An arginine on a loop of a bacterial cysteine methyltransferase sits where all three heavy-chain binding loops of a designed antibody fragment meet. Beside it lie two leucines, and nearby a short helical stretch presents a phenylalanine and an aspartate.

The target sequence: MATLPPDEFKRAVYDLTRLIPAGRVSTYGAIARCIGASGASRRVGWALNQCFGEMPPVPAHRVVNRLGLLTGAVHFPVEAPMVDQLRAEGVEVFDNQVMGFDGVFWDPWKAGEW

The starting antibody Fv: VH: QVQLVQSGAEVKKPGSSVKVSCKASGYTFNDDHIHWVRQAPGQGLEWMGIIDPAEGDTYYNQRFKGRVTITADESTSTAYMELSSLRSEDTAVYYCARSVRPVGPLDYWGQGTLVTVSS VL: DIVMTQTPLSLSVTPGQPASISCRSSQSLLTKKGDNYLHWYLQKPGQSPQLLIYKASNRYSGVPDRFSGSGSGTDFTLKISRVEAEDVGVYYCMQSYQLPNTFGQGTKLEIK

Structure prediction before any mutation:
Amino acid sequence: MATLPPDEFKRAVYDLTRLIPAGRVSTYGAIARCIGASGASRRVGWALNQCFGEMPPVPAHRVVNRLGLLTGAVHFPVEAPMVDQLRAEGVEVFDNQVMGFDGVFWDPWKAGEW
Amino acid sequence: QVQLVQSGAEVKKPGSSVKVSCKASGYTFNDDHIHWVRQAPGQGLEWMGIIDPAEGDTYYNQRFKGRVTITADESTSTAYMELSSLRSEDTAVYYCARSVRPVGPLDYWGQGTLVTVSS
Amino acid sequence: DIVMTQTPLSLSVTPGQPASISCRSSQSLLTKKGDNYLHWYLQKPGQSPQLLIYKASNRYSGVPDRFSGSGSGTDFTLKISRVEAEDVGVYYCMQSYQLPNTFGQGTKLEIK
């Protein structure tokens, strides 16, 4: 639980990210905590940077840092920018940041109800 | 119970740098964000930047671009703000303040640190 | 950047009388969830700022109920129903809707 093998960690990140509703966002840290890997926010980011060929698609655009910043935007395909995907779902974005972040934040721990 | 205690007043010459510390207690340092706000004599409040101590991520007011650096040392529960290339206009009281969420209010403030820049 | 404009910039109030301070933002601070990311602070003479009202209308812990906040979107108001001597200082609004956070210019309240 504390340390998943690399392939299992990546699948857990992708599966949890797929649960984030359209129009909402979560954070690398919130995902890491929810899969039992608190402190592994950078590993979550790394896993999401590799997700663009996955099926079903992984909505990596819905994951931002704890400041609400789109730090992962540079990894997105130029034809499908992170900003554009968020805006299409009604999330306000300006200067690579989510506006009113607290209002659209989705906590997988609380939403999963344990 | 929550406290933010800042380093003491400083007198600096133009062109130098200053580094102000902000020691937090009474809460889990890595859970919350630290902001820096300054106030020139007789003037209003000016927001300078924010740090997430857990990840080290920062955002700076572009007004200070290239001159301000905010850091955090989680082992000592201390945030730092360094302002370089000081000018007389940088004479101000510098505050640190906490927010529980990046979009939240600044609910606890340090006592302020006067930085005087003069020749 | 979101510009925050306060009016008036100063006011003198007889003790026991009401006071009202306006804050206007250059764009809406209202989220889809219905929260307004506008906060009010008081800086008493010689002190650090202190939080009074968060998210437009919520009194912070320990703040007397003579302070109230209202408004939505771009127009916000702080009201003091009966001004007391300890209310003297400079009042600031601040938006946290987007970075960089920005303050209004401040409103100095004095006792007449």

Every binding effect described here is a computational prediction, as is every structure; nothing is measured. Binder residues carry H: for the heavy chain or L: for the light chain, while target residues have no prefix. Numbering runs sequentially along each chain. Each step makes substitutions in the parent sequence, meaning the best design so far.

What does H:D57→V do? This CDR-H2 aspartate hydrogen-bonds to N65 and rests against L67.

Result: The modelled interaction gets weaker, and the parent sequence stays. The variant has no reliable pose, but valine's side chain cannot hydrogen-bond, which may explain the loss.

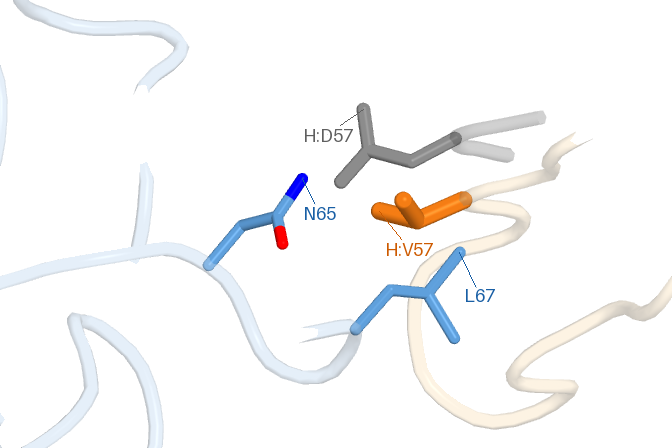
H:D57→V near N65 and L67, with the old side chain gray, the new one orange and target residues blue. Throughout, dashed lines are the polar contacts of just the one model drawn; some don't hold up in repeat predictions, and the text doesn't count them.

What happens with H:N30→R + L:L99→W? The CDR-H1 asparagine makes a backbone hydrogen bond to R66, and the CDR-L3 leucine does the same with Q97.

Result: The pair is predicted to destabilize the complex severely and is dropped. The binder cannot be placed with confidence. Either bulkier side chain could be responsible.

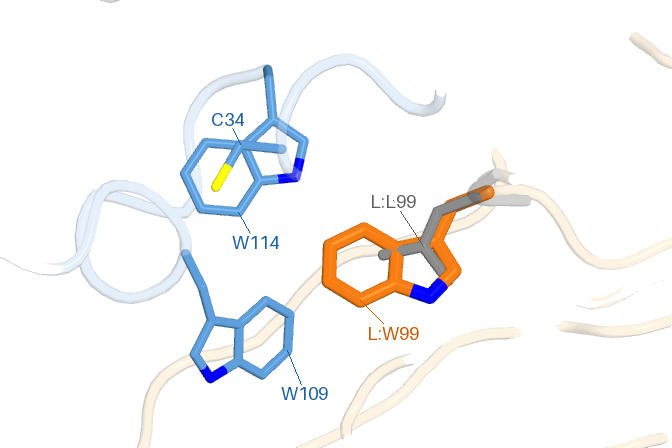
L:L99→W with C34, W109 and W114, the old binder overlaid on the new pose.

How does H:D31→E + L:K32→G fare? The CDR-H1 aspartate has a backbone hydrogen bond to R66. The CDR-L1 lysine lies against G90 and bonds to its backbone.

Result: Predicted binding is about the same, so the parent sequence stands. Glutamate keeps the backbone bond, while glycine has no lasting contact, suggesting that the link to G90 adds little.

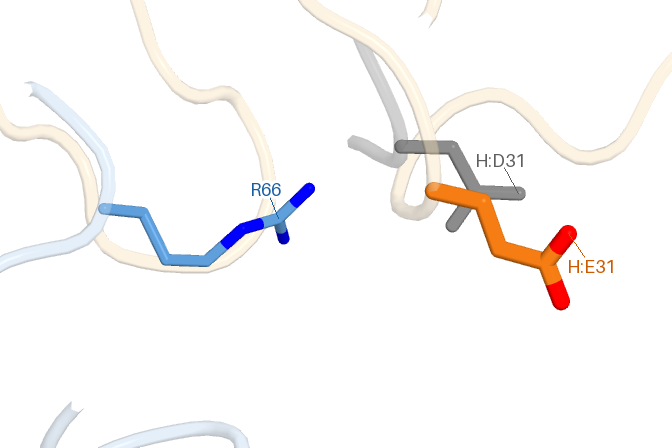
H:D31→E beside R66.

And L:K32→Q alone? This replaces the same lysine that touches and hydrogen-bonds to G90.

Result: The predicted effect is neutral, and the substitution is not kept. Glutamine retains the hydrogen bond without the packing, and H:P102 loses touch with L67. A positive charge seems unnecessary here.

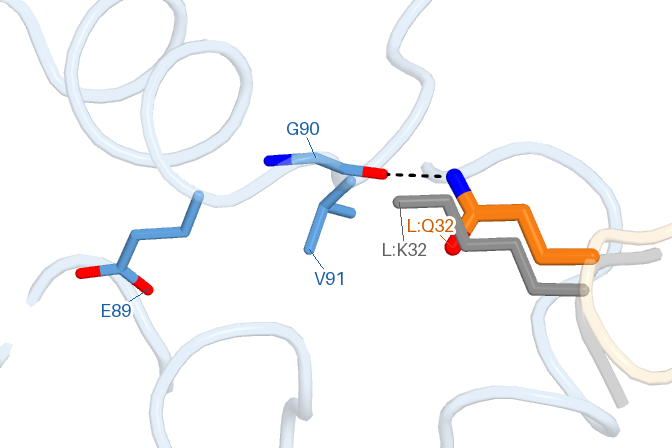
L:K32→Q near E89, G90 and V91.

What comes of H:N30→T + H:V103→N? The asparagine has its backbone bond to R66, and the CDR-H3 valine leans on F101.

Result: The modelled interaction gets stronger, and both substitutions enter the parent sequence. Threonine preserves the bond to R66, though H:H33 and H:P102 stop packing against that arginine. The new asparagine fits against F101 and D102 and hydrogen-bonds to their backbone. An amide may suit the exposed backbone at the start of a helix, but this step cannot separate the two changes.

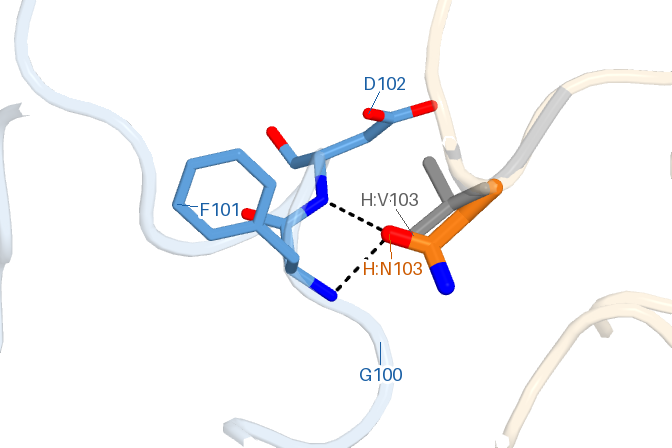
H:V103→N beside G100, F101 and D102.

Does H:R101→T change anything? This CDR-H3 arginine forms a salt bridge with D102 in the starting design, but in the parent sequence it only rests against it.

Result: The substitution is predicted to improve binding and is carried forward. Threonine both touches D102 and hydrogen-bonds to it. A short hydroxyl side chain may meet the carboxylate at less cost in flexibility than a long arginine.

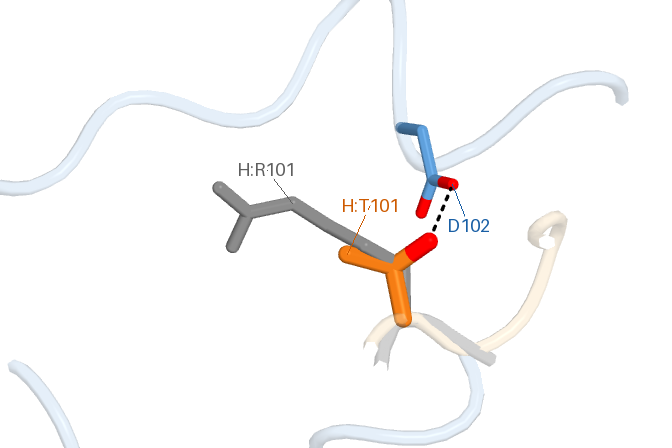
H:R101→T next to D102.

What about L:T31→D? This CDR-L1 threonine only grazes G100.

Result: The predicted effect is positive, so aspartate joins the parent sequence. It merely brushes G103, and the contacts do not explain the gain.

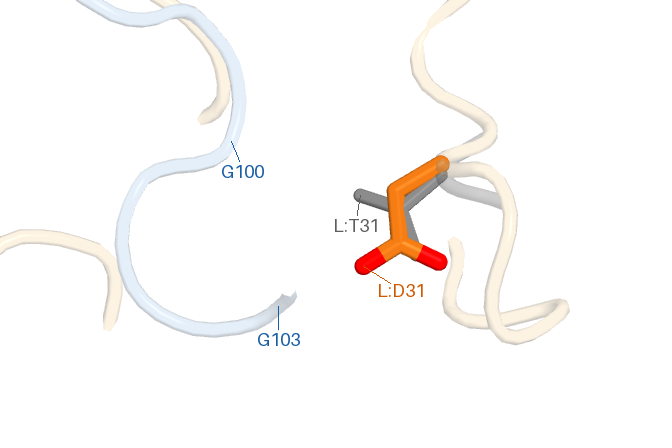
L:T31→D with G100 and G103.

How does the complex respond to H:E55→S? The CDR-H2 glutamate hydrogen-bonds to S41, in a target helix.

Result: The modelled interaction gets much weaker, and glutamate stays. No dependable pose emerges. Serine may be too short to reach S41, or the negative charge may matter.

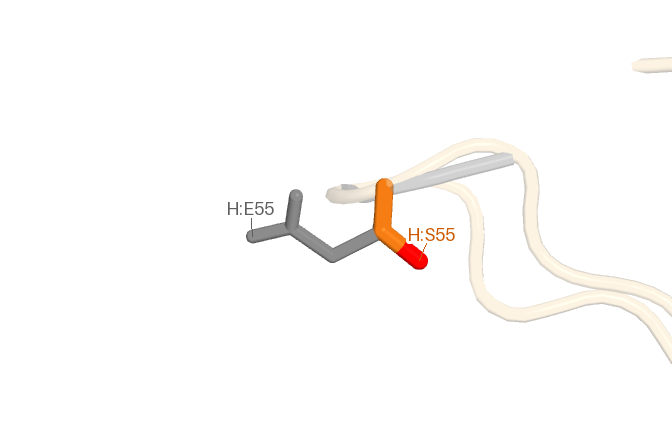
H:E55→S, with the old binder overlaid on the new pose.

What follows from H:D32→L + H:D57→N? The first aspartate, in CDR-H1, is at the edge of contact with R66. The second now lies against N65 and L67.

Result: Together they are predicted to impair binding greatly, and neither is kept. Both new residues make the old contacts, while H:H33 gains a bond to the R66 backbone and H:E55 settles against S41, so contacts do not account for the loss. Removing negative charge near R66 is a possible cause.

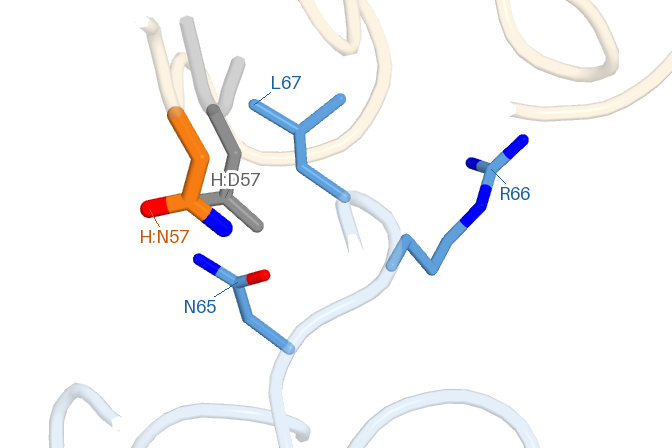
H:D57→N near N65, R66 and L67.

Where does H:H33→F + H:T101→E lead? The CDR-H1 histidine now only skims R66 and L67, while the threonine touches and hydrogen-bonds to D102.

Result: The predicted effect is strongly negative, leaving the parent sequence unchanged. Phenylalanine makes fuller contact with R66 and L67, but glutamate loses the hydrogen bond and puts its negative charge beside D102. Repulsion is a likely contributor, although phenylalanine could share the blame.

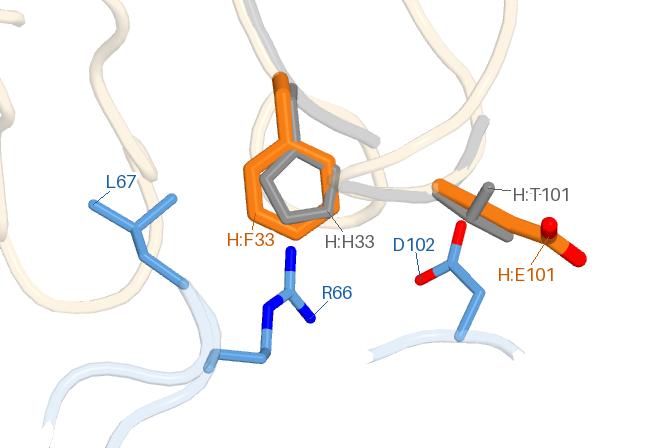
H:H33→F + H:T101→E with R66, L67 and D102.

What is the effect of H:D52→Y + H:T58→W in CDR-H2? The aspartate lies against R66 in a salt bridge, and the threonine scarcely reaches L67 and L69.

Result: The pair is predicted to stabilize the complex and becomes part of the parent sequence. Tyrosine rests on R66 without the salt bridge, and tryptophan's contacts remain marginal. H:D57 gains a hydrogen bond to the R66 backbone and H:P102 meets R66 again, while H:T30 and H:D31 lose their backbone bonds to it. The gain may reflect this rearrangement, and neither substitution can be credited alone.

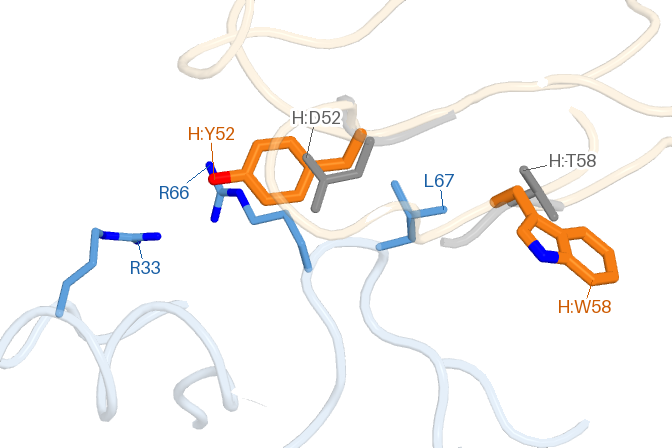
H:D52→Y + H:T58→W near R33, R66 and L67.

What if H:N103→V restores the starting residue? The asparagine touches G100, F101 and D102 and hydrogen-bonds to the backbone of F101 and D102. Its own backbone also bonds to D102.

Result: The reversal is predicted to impair binding, so asparagine remains. Valine still touches F101 and D102 but loses the hydrogen bonds. New contacts from H:H33 to R66 and L:Y37 to the G100 backbone do not compensate. This isolates a benefit of asparagine, probably from its bonds to the helix backbone.

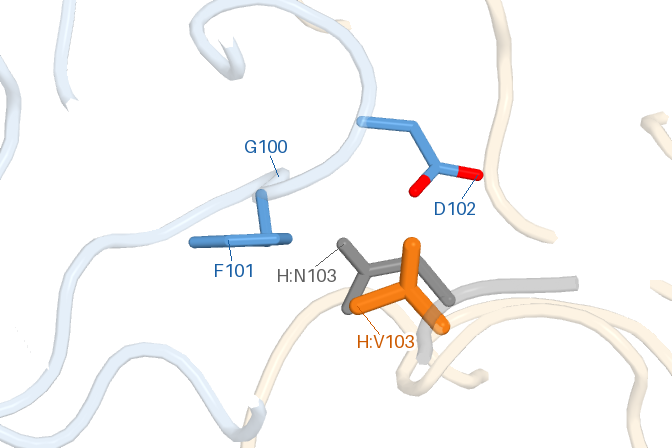
H:N103→V beside G100, F101 and D102.

How does H:Y52→N compare? The tyrosine lies against R66.

Result: The modelled interaction is essentially unchanged, and tyrosine is retained. Asparagine also contacts R66, now joined by H:E55 and H:D57. The aromatic ring appears dispensable, so the earlier gain may owe more to removing the aspartate or adding H:W58.

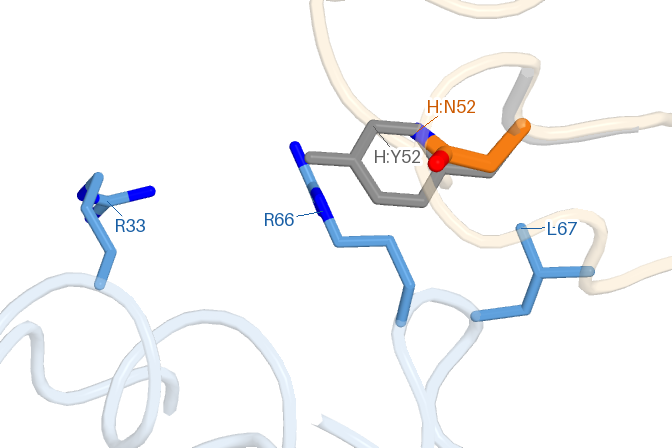
H:Y52→N with R33, R66 and L67.

What happens in CDR-H3 with H:P102→I + H:N103→D? The proline nestles against R66, L67 and F101, and the asparagine has its hydrogen bonds to F101 and D102.

Result: The predicted effect is sharply negative, and both substitutions are discarded. Isoleucine reaches L67 and F101 but not R66. Aspartate keeps all of asparagine's contacts, yet brings a negative charge close to D102. That repulsion may outweigh the hydrogen bonds, and losing the rigid proline could also loosen the loop.

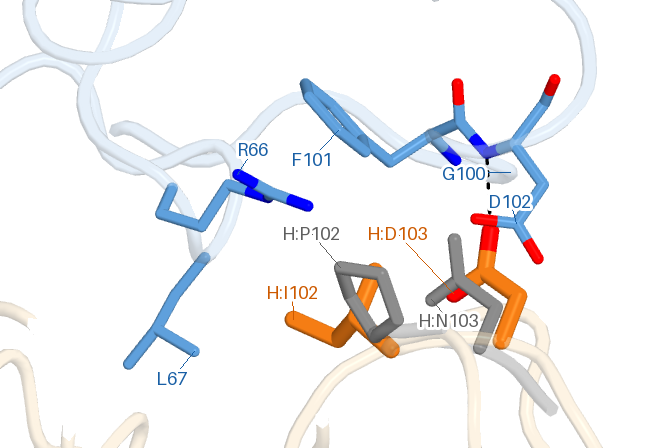
H:P102→I + H:N103→D with R66, L67, G100, F101 and D102.

What does L:Y97→W bring? This CDR-L3 tyrosine hydrogen-bonds to E92, lies across E92, M99 and G100, and pairs backbone to backbone with G100.

Result: Predicted binding hardly moves, and the parent sequence holds. Tryptophan keeps the packing and the backbone pairing but not the bond to E92. The hydroxyl seems dispensable when another aromatic ring covers the same surface.

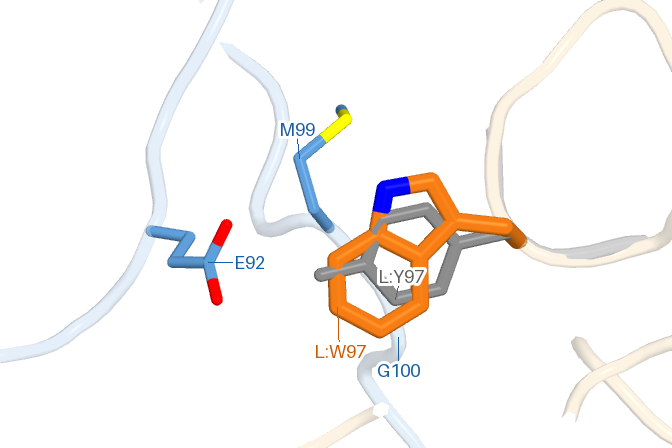
L:Y97→W near E92, M99 and G100.

How does H:N103→I turn out? The asparagine sits against G100, F101 and D102, bonded to the helix backbone.

Result: The modelled interaction gets far weaker, and isoleucine is rejected. It touches the same residues but makes no hydrogen bonds. L:Y37 also loses its packing with G100 and its bond to the G103 backbone, and L:Y97 no longer packs against E92. Isoleucine lacks an amide just as valine does, and its extra bulk may disturb the neighboring light chain.

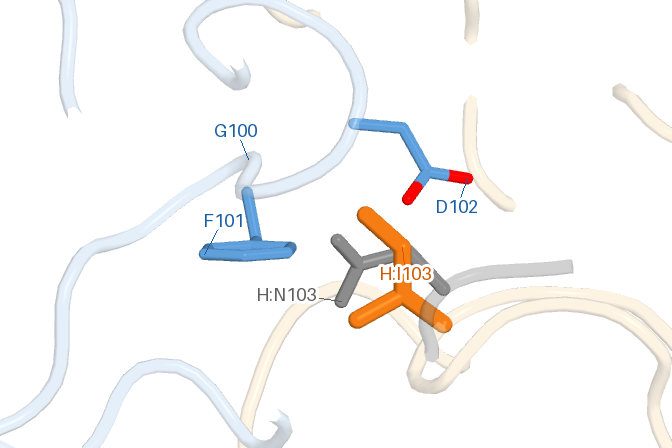
H:N103→I beside G100, F101 and D102.

What comes of H:N103→H + L:L99→Q? The asparagine hydrogen-bonds to the backbone of F101 and D102, while the leucine bonds to Q97 through its own backbone.

Result: The pair is predicted to destabilize the complex substantially, and the parent sequence stays. Histidine keeps the contact with F101 and its backbone bond to D102, but loses the side-chain bonds to the helix. Glutamine touches and hydrogen-bonds to Q97. Elsewhere, H:Y59 gains contacts with D95 and Q97 and L:Y37 bonds to the G100 backbone, while H:D57 loses its bond to R66 and L:Y97 its packing with E92. Losing asparagine's bonds is a plausible cause, though glutamine's part cannot be separated.

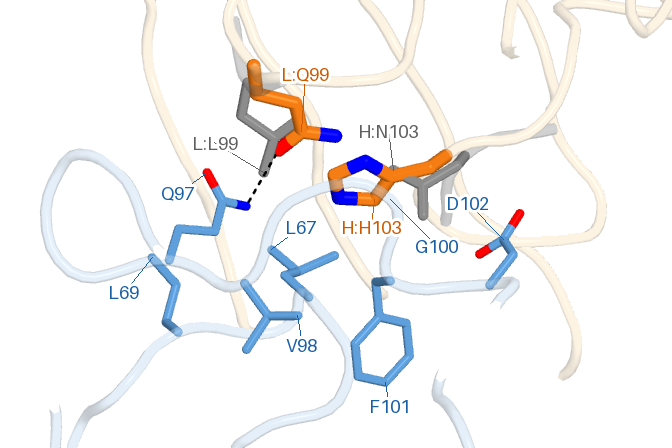
H:N103→H + L:L99→Q with Q97, G100, F101 and D102.

The best design overall carries H:N30→T + H:D52→Y + H:T58→W + H:R101→T + H:V103→N + L:T31→D. Its interface is modelled with confidence, and it is predicted to bind far better than the starting design.

Its sequence: VH: QVQLVQSGAEVKKPGSSVKVSCKASGYTFTDDHIHWVRQAPGQGLEWMGIIYPAEGDWYYNQRFKGRVTITADESTSTAYMELSSLRSEDTAVYYCARSVTPNGPLDYWGQGTLVTVSS VL: DIVMTQTPLSLSVTPGQPASISCRSSQSLLDKKGDNYLHWYLQKPGQSPQLLIYKASNRYSGVPDRFSGSGSGTDFTLKISRVEAEDVGVYYCMQSYQLPNTFGQGTKLEIK

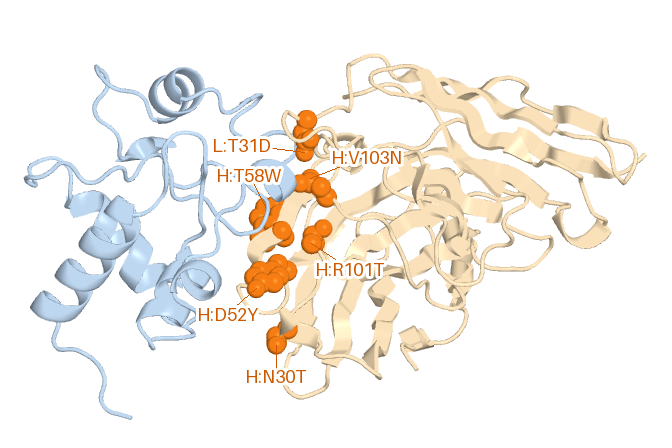
The whole final complex, with the target pale blue, the binder pale orange and the side chains that differ from the start as orange spheres.

So what does this target want from a binder? At the helix bearing F101 and D102, the predictions favor compact, neutral side chains that can hydrogen-bond: H:T101 for the carboxylate and H:N103 for the backbone. Valine and isoleucine are poorer replacements for that asparagine. Acidic residues at either position look best avoided, probably because D102 repels them, although each is tested only alongside another substitution.

Around R66, the predictions favor keeping the acidic H:E55, which reaches S41, and H:D57, which lies along N65, R66 and L67. A direct salt bridge to R66 appears unnecessary, since H:Y52 and H:N52 serve about equally without one. H:I50, H:Y59 and H:P102 supply the nonpolar surface that meets L67, L69 and F101.

On the light chain, either tyrosine or tryptophan at L:97 can cover M99 and G100, and L:32 tolerates losing its charge. The predictions favor aspartate at L:31, for reasons the contacts leave open, and argue against placing bulky residues at H:30 and L:99 together.